# Side-chain chemistry of a minibinder against ribonuclease P protein component 1

A surface that mixes carboxylates, nonpolar side chains and exposed peptide groups poses a problem of compensation: a binder that covers it must make up for the water stripped from its polar atoms. The site considered here, on ribonuclease P protein component 1 from Methanocella, is such a surface, formed by strands and their adjoining loops.

Target sequence: MDITPENIVYHELIGLPVMVETPPYRVSGTVVDETKNMLVIGTEQHEVKVPKSCCSFVFTIPDGRRVRVRGDLLQSQPENRIPKRKRKGK

Starting minibinder, 92 residues: HLPPGASFKERMRLLLRTMMELSEVVLRSPSREEGMRRAQEMEDSVFRAASEAAAEAAERGDDEAEIQRWSRRAALGFRRQSALLEERIRRA

The predicted pose of the binder on its target:
Amino acid sequence: MDITPENIVYHELIGLPVMVETPPYRVSGTVVDETKNMLVIGTEQHEVKVPKSCCSFVFTIPDGRRVRVRGDLLQSQPENRIPKRKRKGK
Amino acid sequence: HLPPGASFKERMRLLLRTMMELSEVVLRSPSREEGMRRAQEMEDSVFRAASEAAAEAAERGDDEAEIQRWSRRAALGFRRQSALLEERIRRA
Repeated sequence: MDITPENIVYHELIGLPVMVETPPYRVSGTVVDETKNMLVIGTEQHEVKVPKSCCSFVFTIPDGRRVRVRGDLLQSQPENRIPKRKRKGK
Repeated sequence: HLPPGASFKERMRLLLRTMMELSEVVLRSPSREEGMRRAQEMEDSVFRAASEAAAEAAERGDDEAEIQRWSRRAALGFRRQSALLEERIRRA
């Protein structure tokens, strides 16, 4: 239920502050969507699509901790990353 | 500053960006108590706006499954942004 550094790859990422660590990307903002291969990051005025597989990301989780995650671990949409009990990713 | 033809998804993504911007304004509150009050008002306002957008989308015949999906995802994002703002206020 609660998002932690250990389970973040199994959670939807929407609403988390994120910073992309991989040049040439210079993007910080909030996750507003994701697709199988892309993370959509909202900034002040626009949205930036960043490929997951070639980037590393630093997320801020709700307790304030920052978690570095390799983007290749975030491939697929959240419902395919979340451990099944009935695929409840509504 | 939503365009007149924005989809429900676009409206939810804009609300998330708007919360990010409003959070910076709330952090300039004159006290923690006022900051917490304003944070709650912000959260209530975005949920109200999301509810209104969902009703409009339903009235124009948008796919109900997509409205439900994005309503749930947006709510998760709003709650995360709210929790993070509250944590920042406590640390300020």

The binder meets the target through helices 1 and 3. Each mutant is compared with the parent, meaning the best design up to that point. All structures and binding outcomes are computed predictions, not measurements.

## M20R

M20R, in helix 1, is predicted to destabilize the complex severely. The binder's Met20 rests against target Gly29 and Thr43, whereas the arginine mutant has no reliably modelled binding mode. A long, charged side chain is probably hard to accommodate against these small, uncharged residues. Methionine stays in the parent.

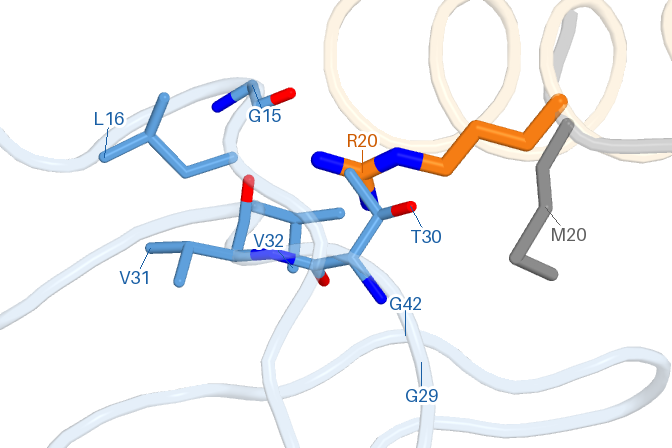
M20R overlaid on the parent's pose near target Gly29, Thr30 and Val32, with the old side chain in gray, the new one in orange and target residues in blue. These views use one predicted model apiece and draw its polar contacts as dashes; only those that persist from model to model count as bonds in the text.

## R80G

With R80G, in helix 3, predicted affinity is far lower. Arg80 hydrogen-bonds to the backbone of target Glu12 and Ile14 and lies against target Leu16. Glycine has no side chain to do either and tends to loosen helices, which may explain why no convincing complex emerges. The mutation is dropped.

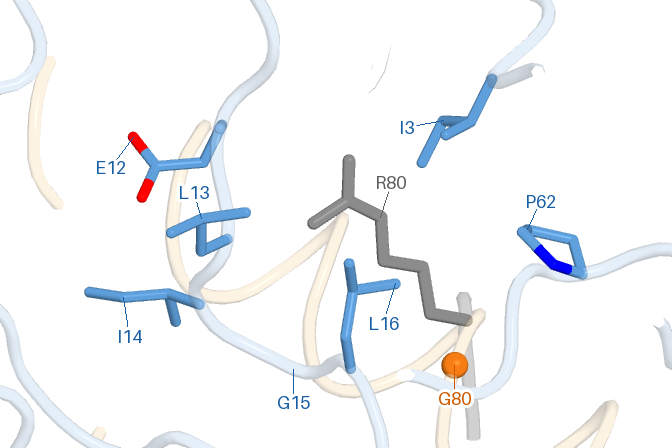
R80G beside target Glu12, Ile14 and Leu16.

## S29A

The S29A mutant outperforms the parent in silico. Position 29 lies in a binder loop, where neither serine nor alanine keeps a persistent contact with the target. The contacts therefore do not explain the gain, although an effect on local conformation is possible. S29A is carried forward.

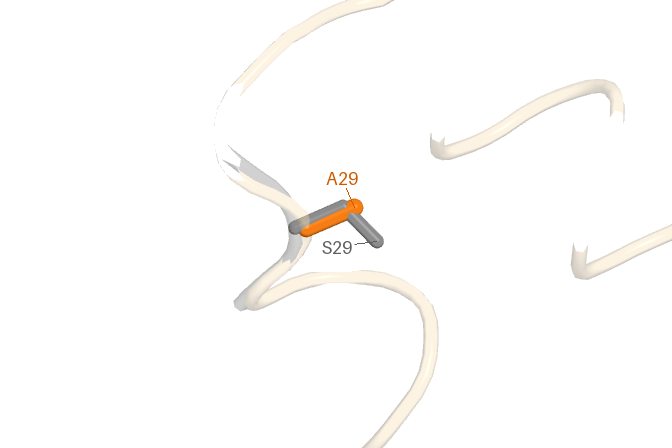
S29A, with no target residue near enough to be drawn.

## R80I

R80I is expected to give a much weaker binder. Isoleucine makes nonpolar contact with target Ile3, Gly15 and Leu16, but cannot reproduce arginine's hydrogen bonds to the target backbone. The binder's Arg17 also loses its contact with target Gly42 and its salt bridge to target Glu47. Hydrophobic packing appears to be a poor substitute for those bonds, and Arg80 is retained.

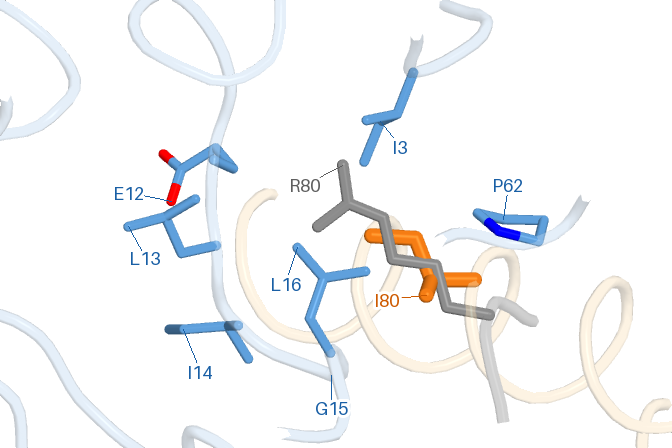
R80I among target Ile3, Ile14, Gly15 and Leu16.

## R13M

In helix 1, R13M is predicted to be highly damaging. Arg13 lies across target Val32 and Asp33 and forms salt bridges with target Asp33 and Glu47. Methionine offers a flexible chain without the charge, and the mutant cannot be placed on the target with confidence. The lost ion pairs are the likely cause, and the parent stands.

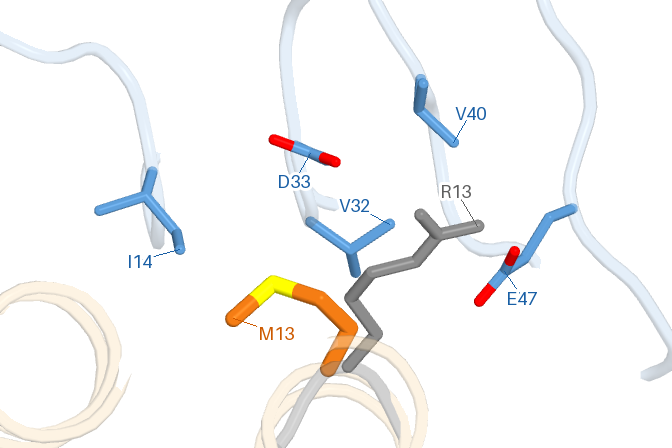
R13M superimposed on the parent's pose, with target Val32, Asp33 and Glu47.

## M20V

M20V is predicted to stabilize the complex. In the current parent, Met20 touches target Gly29, Thr30 and Thr43, while valine reaches only Thr30. Since contact shrinks, added packing is not an evident explanation. A compact, neutral side chain may instead fit with less crowding or give up less freedom on binding. M20V joins S29A in the parent.

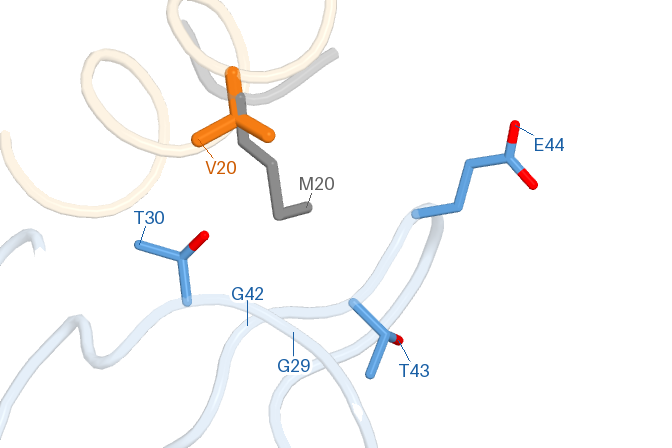
M20V facing target Gly29, Thr30 and Thr43.

## E87V

Predicted affinity is higher with E87V, in helix 3. Both glutamate and valine sit against target Asp63, so the partner is unchanged. The mutation removes a negative charge from beside that carboxylate, plausibly relieving repulsion while preserving contact. The parent becomes S29A/M20V/E87V.

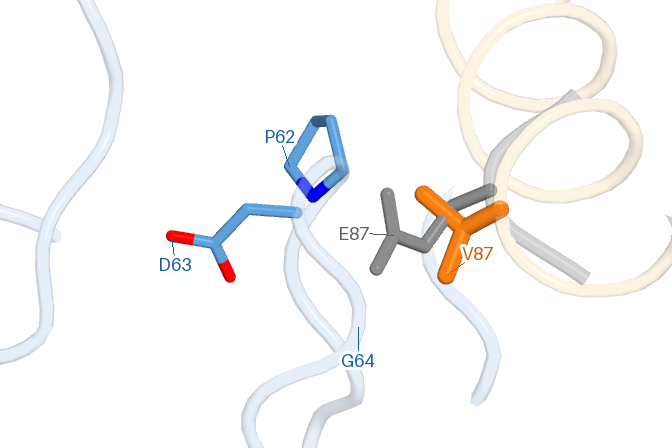
E87V next to target Pro62, Asp63 and Gly64.

## K9M

The helix 1 mutant K9M underperforms by a wide margin in silico. Lys9 only grazes target Asp33, yet with methionine there is no dependable bound arrangement. So slight a contact does not account for the size of the loss, though attraction between lysine and the acidic surface may contribute. Lys9 is kept.

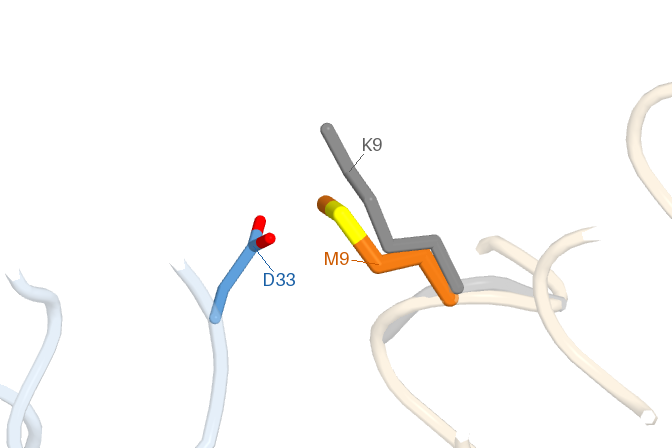
K9M overlaid on the parent's pose near target Asp33.

## Q81F

Q81F, in helix 3, is predicted to destabilize the complex strongly. Gln81 hydrogen-bonds to the backbone of target Gly15, a residue that phenylalanine merely brushes. The binder's Arg17 also loses its packing against target Glu47. The ring seems to offer little in exchange for the polar bond, and the mutation is not adopted.

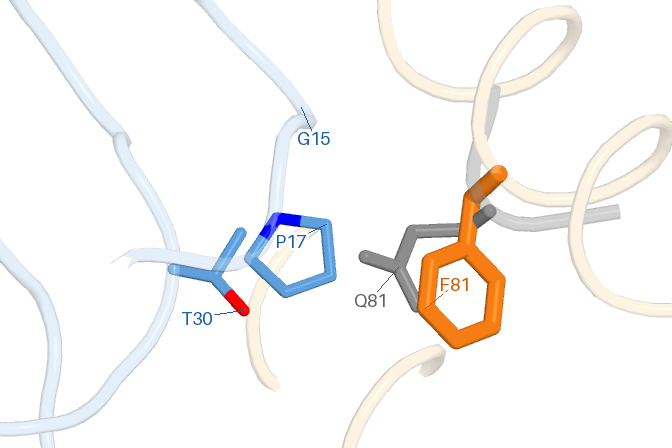
Q81F beside target Gly15, Pro17 and Thr30.

## L84Y

L84Y is predicted to be tolerated, with essentially no change. From helix 3, Leu84 contacts target Pro17 and Pro62. Tyrosine keeps Pro17 but trades Pro62 for target Thr60 and Gly64, while the binder's Lys9 gains a salt bridge to target Asp33. These changes may roughly cancel, and leucine remains in the parent.

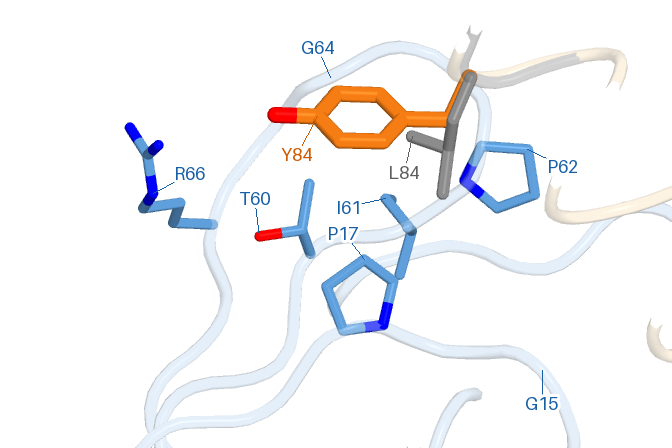
L84Y among target Pro17, Thr60, Pro62 and Gly64.

## R91H

Near the end of helix 3, R91H leaves predicted affinity about the same. Arg91 makes only glancing contact with target Asp63 and Gly64, and histidine makes none that lasts. This peripheral contact apparently contributes little. The parent is unchanged.

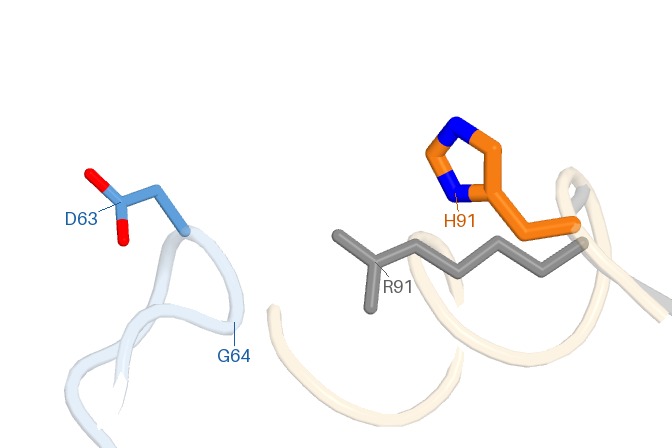
R91H near target Asp63 and Gly64.

## Q81M

The Q81M mutant is expected to be a far weaker binder. Methionine lies against target Gly15 and Thr30 but lacks glutamine's hydrogen bond to the Gly15 backbone. Elsewhere the binder gains contacts through Lys9, Arg73 and Arg80 and loses others through Arg13, Arg17 and Leu76. Together with Q81F, this suggests that the hydrogen bond matters more than nonpolar coverage. Gln81 stays.

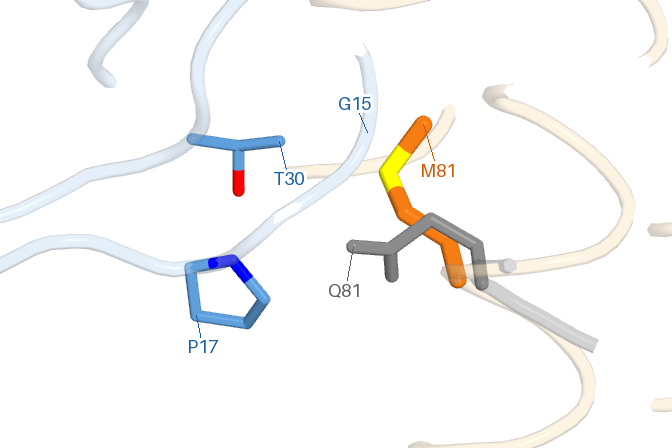
Q81M with target Gly15, Pro17 and Thr30.

## R13I

R13I lowers predicted affinity sharply. Isoleucine cannot replace arginine's salt bridges to target Asp33 and Glu47, and no well-defined complex is obtained. As with methionine, hydrophobic character seems insufficient here, despite the neighbouring target Val32. Arg13 is retained.

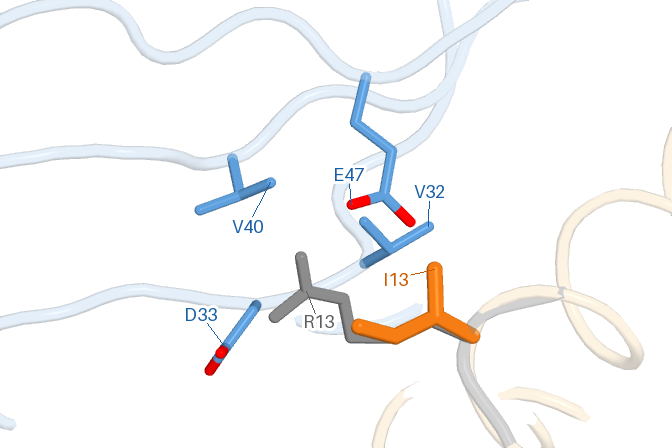
R13I superimposed on the parent's pose beside target Val32, Asp33 and Glu47.

## L84F

L84F underperforms the parent in silico. Phenylalanine keeps leucine's contacts with target Pro17 and Pro62 and adds target Leu16, Thr60 and Ile61. However, amid gains elsewhere, the binder's Leu16 loses target Ile14 and its Arg80 loses target Pro62. Bulk alone is an unlikely cause, since tyrosine is tolerated, but the way this ring settles may disturb neighbouring packing. Leucine is kept.

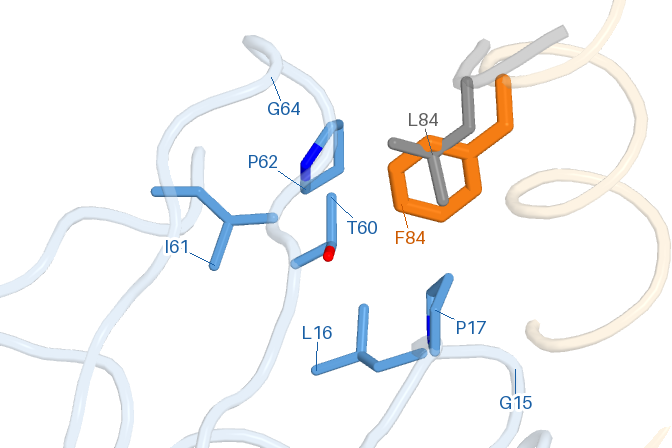
L84F among target Leu16, Pro17, Thr60, Ile61 and Pro62.

## R72L

R72L, in helix 3, is predicted to be very damaging. Arg72 forms a salt bridge with target Glu12, whereas leucine finds no stable partner on the target. The binder's Arg73 also pairs with that glutamate in the parent, but the two arginines do not appear to be redundant. The mutation is discarded.

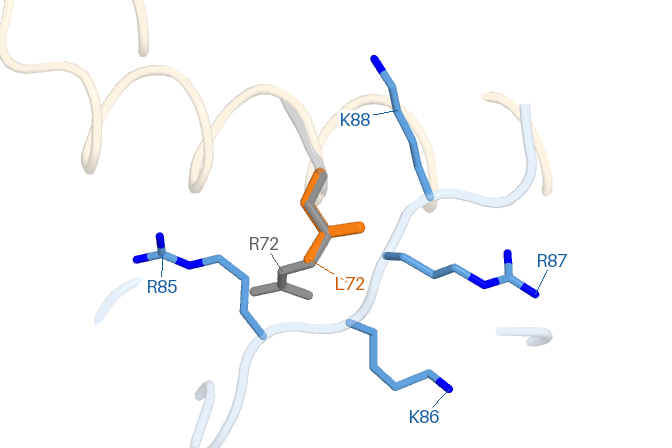
R72L with the parent binder laid onto the mutant's pose, near target Arg85, Lys86, Arg87 and Lys88.

## R13E

The charge reversal R13E is predicted to destabilize the complex greatly. It puts a carboxylate where arginine pairs with target Asp33 and Glu47, and the mutant has no credible docked position. Repulsion is plausible, although the neutral replacements suggest that losing arginine is already enough. The parent stands.

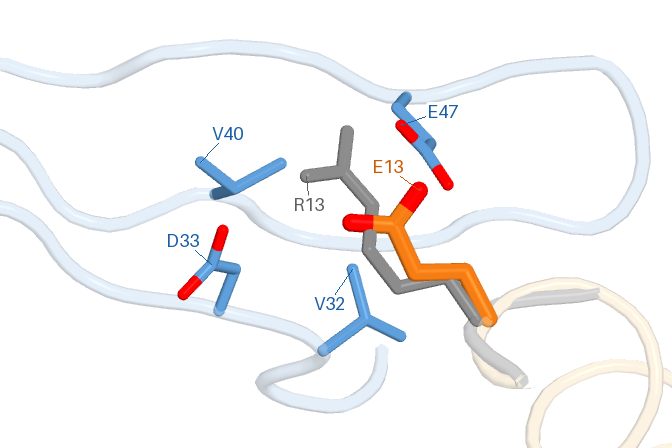
R13E overlaid on the parent's pose, with target Val32, Asp33 and Glu47.

## R80N

With R80N, the design is expected to bind much more weakly. Asparagine keeps the hydrogen bond to the backbone of target Ile14 and touches target Gly15, Leu16 and Pro62, but the bond to target Glu12 is gone. Among other shifts, the binder's Leu76 exchanges target Ile14 for Glu12. Arginine's reach, and perhaps its charge, seem necessary here, and it remains in the parent.

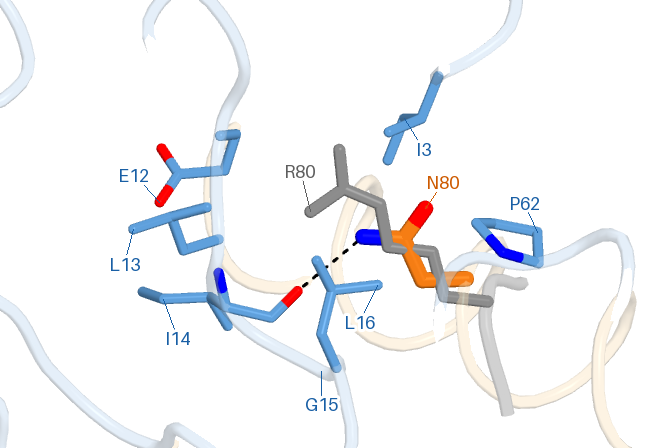
R80N beside target Glu12, Ile14, Gly15, Leu16 and Pro62.

## R73E

Predicted affinity is far lower for R73E, in helix 3. Arg73 rests against target Glu12 and forms salt bridges with both it and target Asp33. Glutamate would probably turn those attractions into repulsions, consistent with the absence of any trustworthy modelled complex. Arg73 is kept.

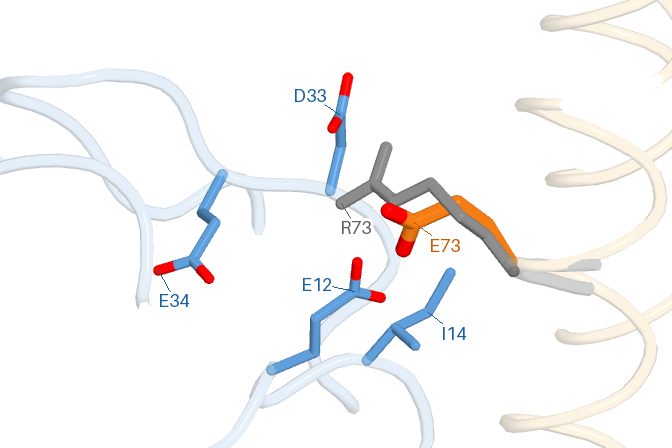
R73E superimposed on the parent's pose near target Glu12, Ile14, Asp33 and Glu34.

## R17Y

In helix 1, R17Y is predicted to be damaging. Arg17 runs along target Val32, Gly42, His46 and Glu47, hydrogen-bonds to the backbone of target Thr43 and forms a salt bridge with Glu47. Tyrosine preserves much of the packing and hydrogen-bonds to Glu47, and the binder's Lys9 gains a salt bridge to target Asp33. These contacts may cushion the loss of the ion pair and backbone bond. The mutation is not carried forward.

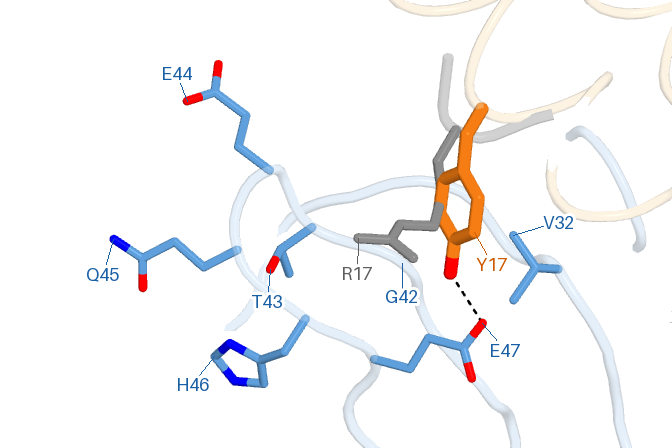
R17Y facing target Val32, Gly42, Thr43, His46 and Glu47.

## M20V/S29A/E87V

The best design overall is M20V/S29A/E87V. It far outperforms the starting design in silico, and its interface is modelled with confidence.

Final sequence: HLPPGASFKERMRLLLRTMVELSEVVLRAPSREEGMRRAQEMEDSVFRAASEAAAEAAERGDDEAEIQRWSRRAALGFRRQSALLEVRIRRA

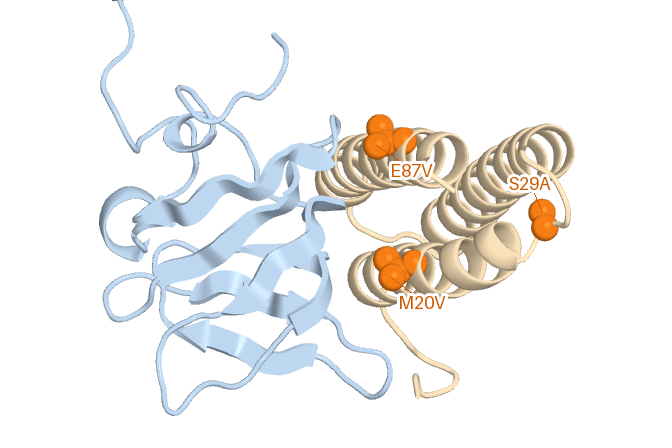
The whole final complex, with the target in pale blue, the binder in pale orange and the side chains changed by M20V/S29A/E87V as orange spheres.

The predictions favor a binder that meets this target's carboxylates with long, cationic side chains. On helix 1, Arg13 pairs with target Asp33 and Glu47, and Arg17 with target Glu47. On helix 3, Arg72 pairs with target Glu12, and Arg73 with target Glu12 and Asp33. The binder's Lys9 is also favored over methionine, despite its marginal contact. The exposed backbone of target Glu12, Ile14 and Gly15 appears to need hydrogen-bonding partners of the proper length, supplied by Arg80 and Gln81.

Nonpolar contacts surround these polar ones. The binder's Leu16, Trp70 and Leu76 cover target Ile14, although these positions are untested. Valine is favored at binder position 20, against target Thr30, and at position 87, beside target Asp63. Position 84 accepts leucine or tyrosine more readily than phenylalanine, position 91 tolerates histidine, and alanine is preferred at position 29 for reasons the contacts do not reveal.

The predictions argue against neutralizing or reversing the central positive charges, against replacing the backbone-binding side chains with nonpolar or shorter ones, and against arginine at position 20 or glutamate at position 87. At this site, matching charge and hydrogen bonding is expected to do more for affinity than simply touching more of the target.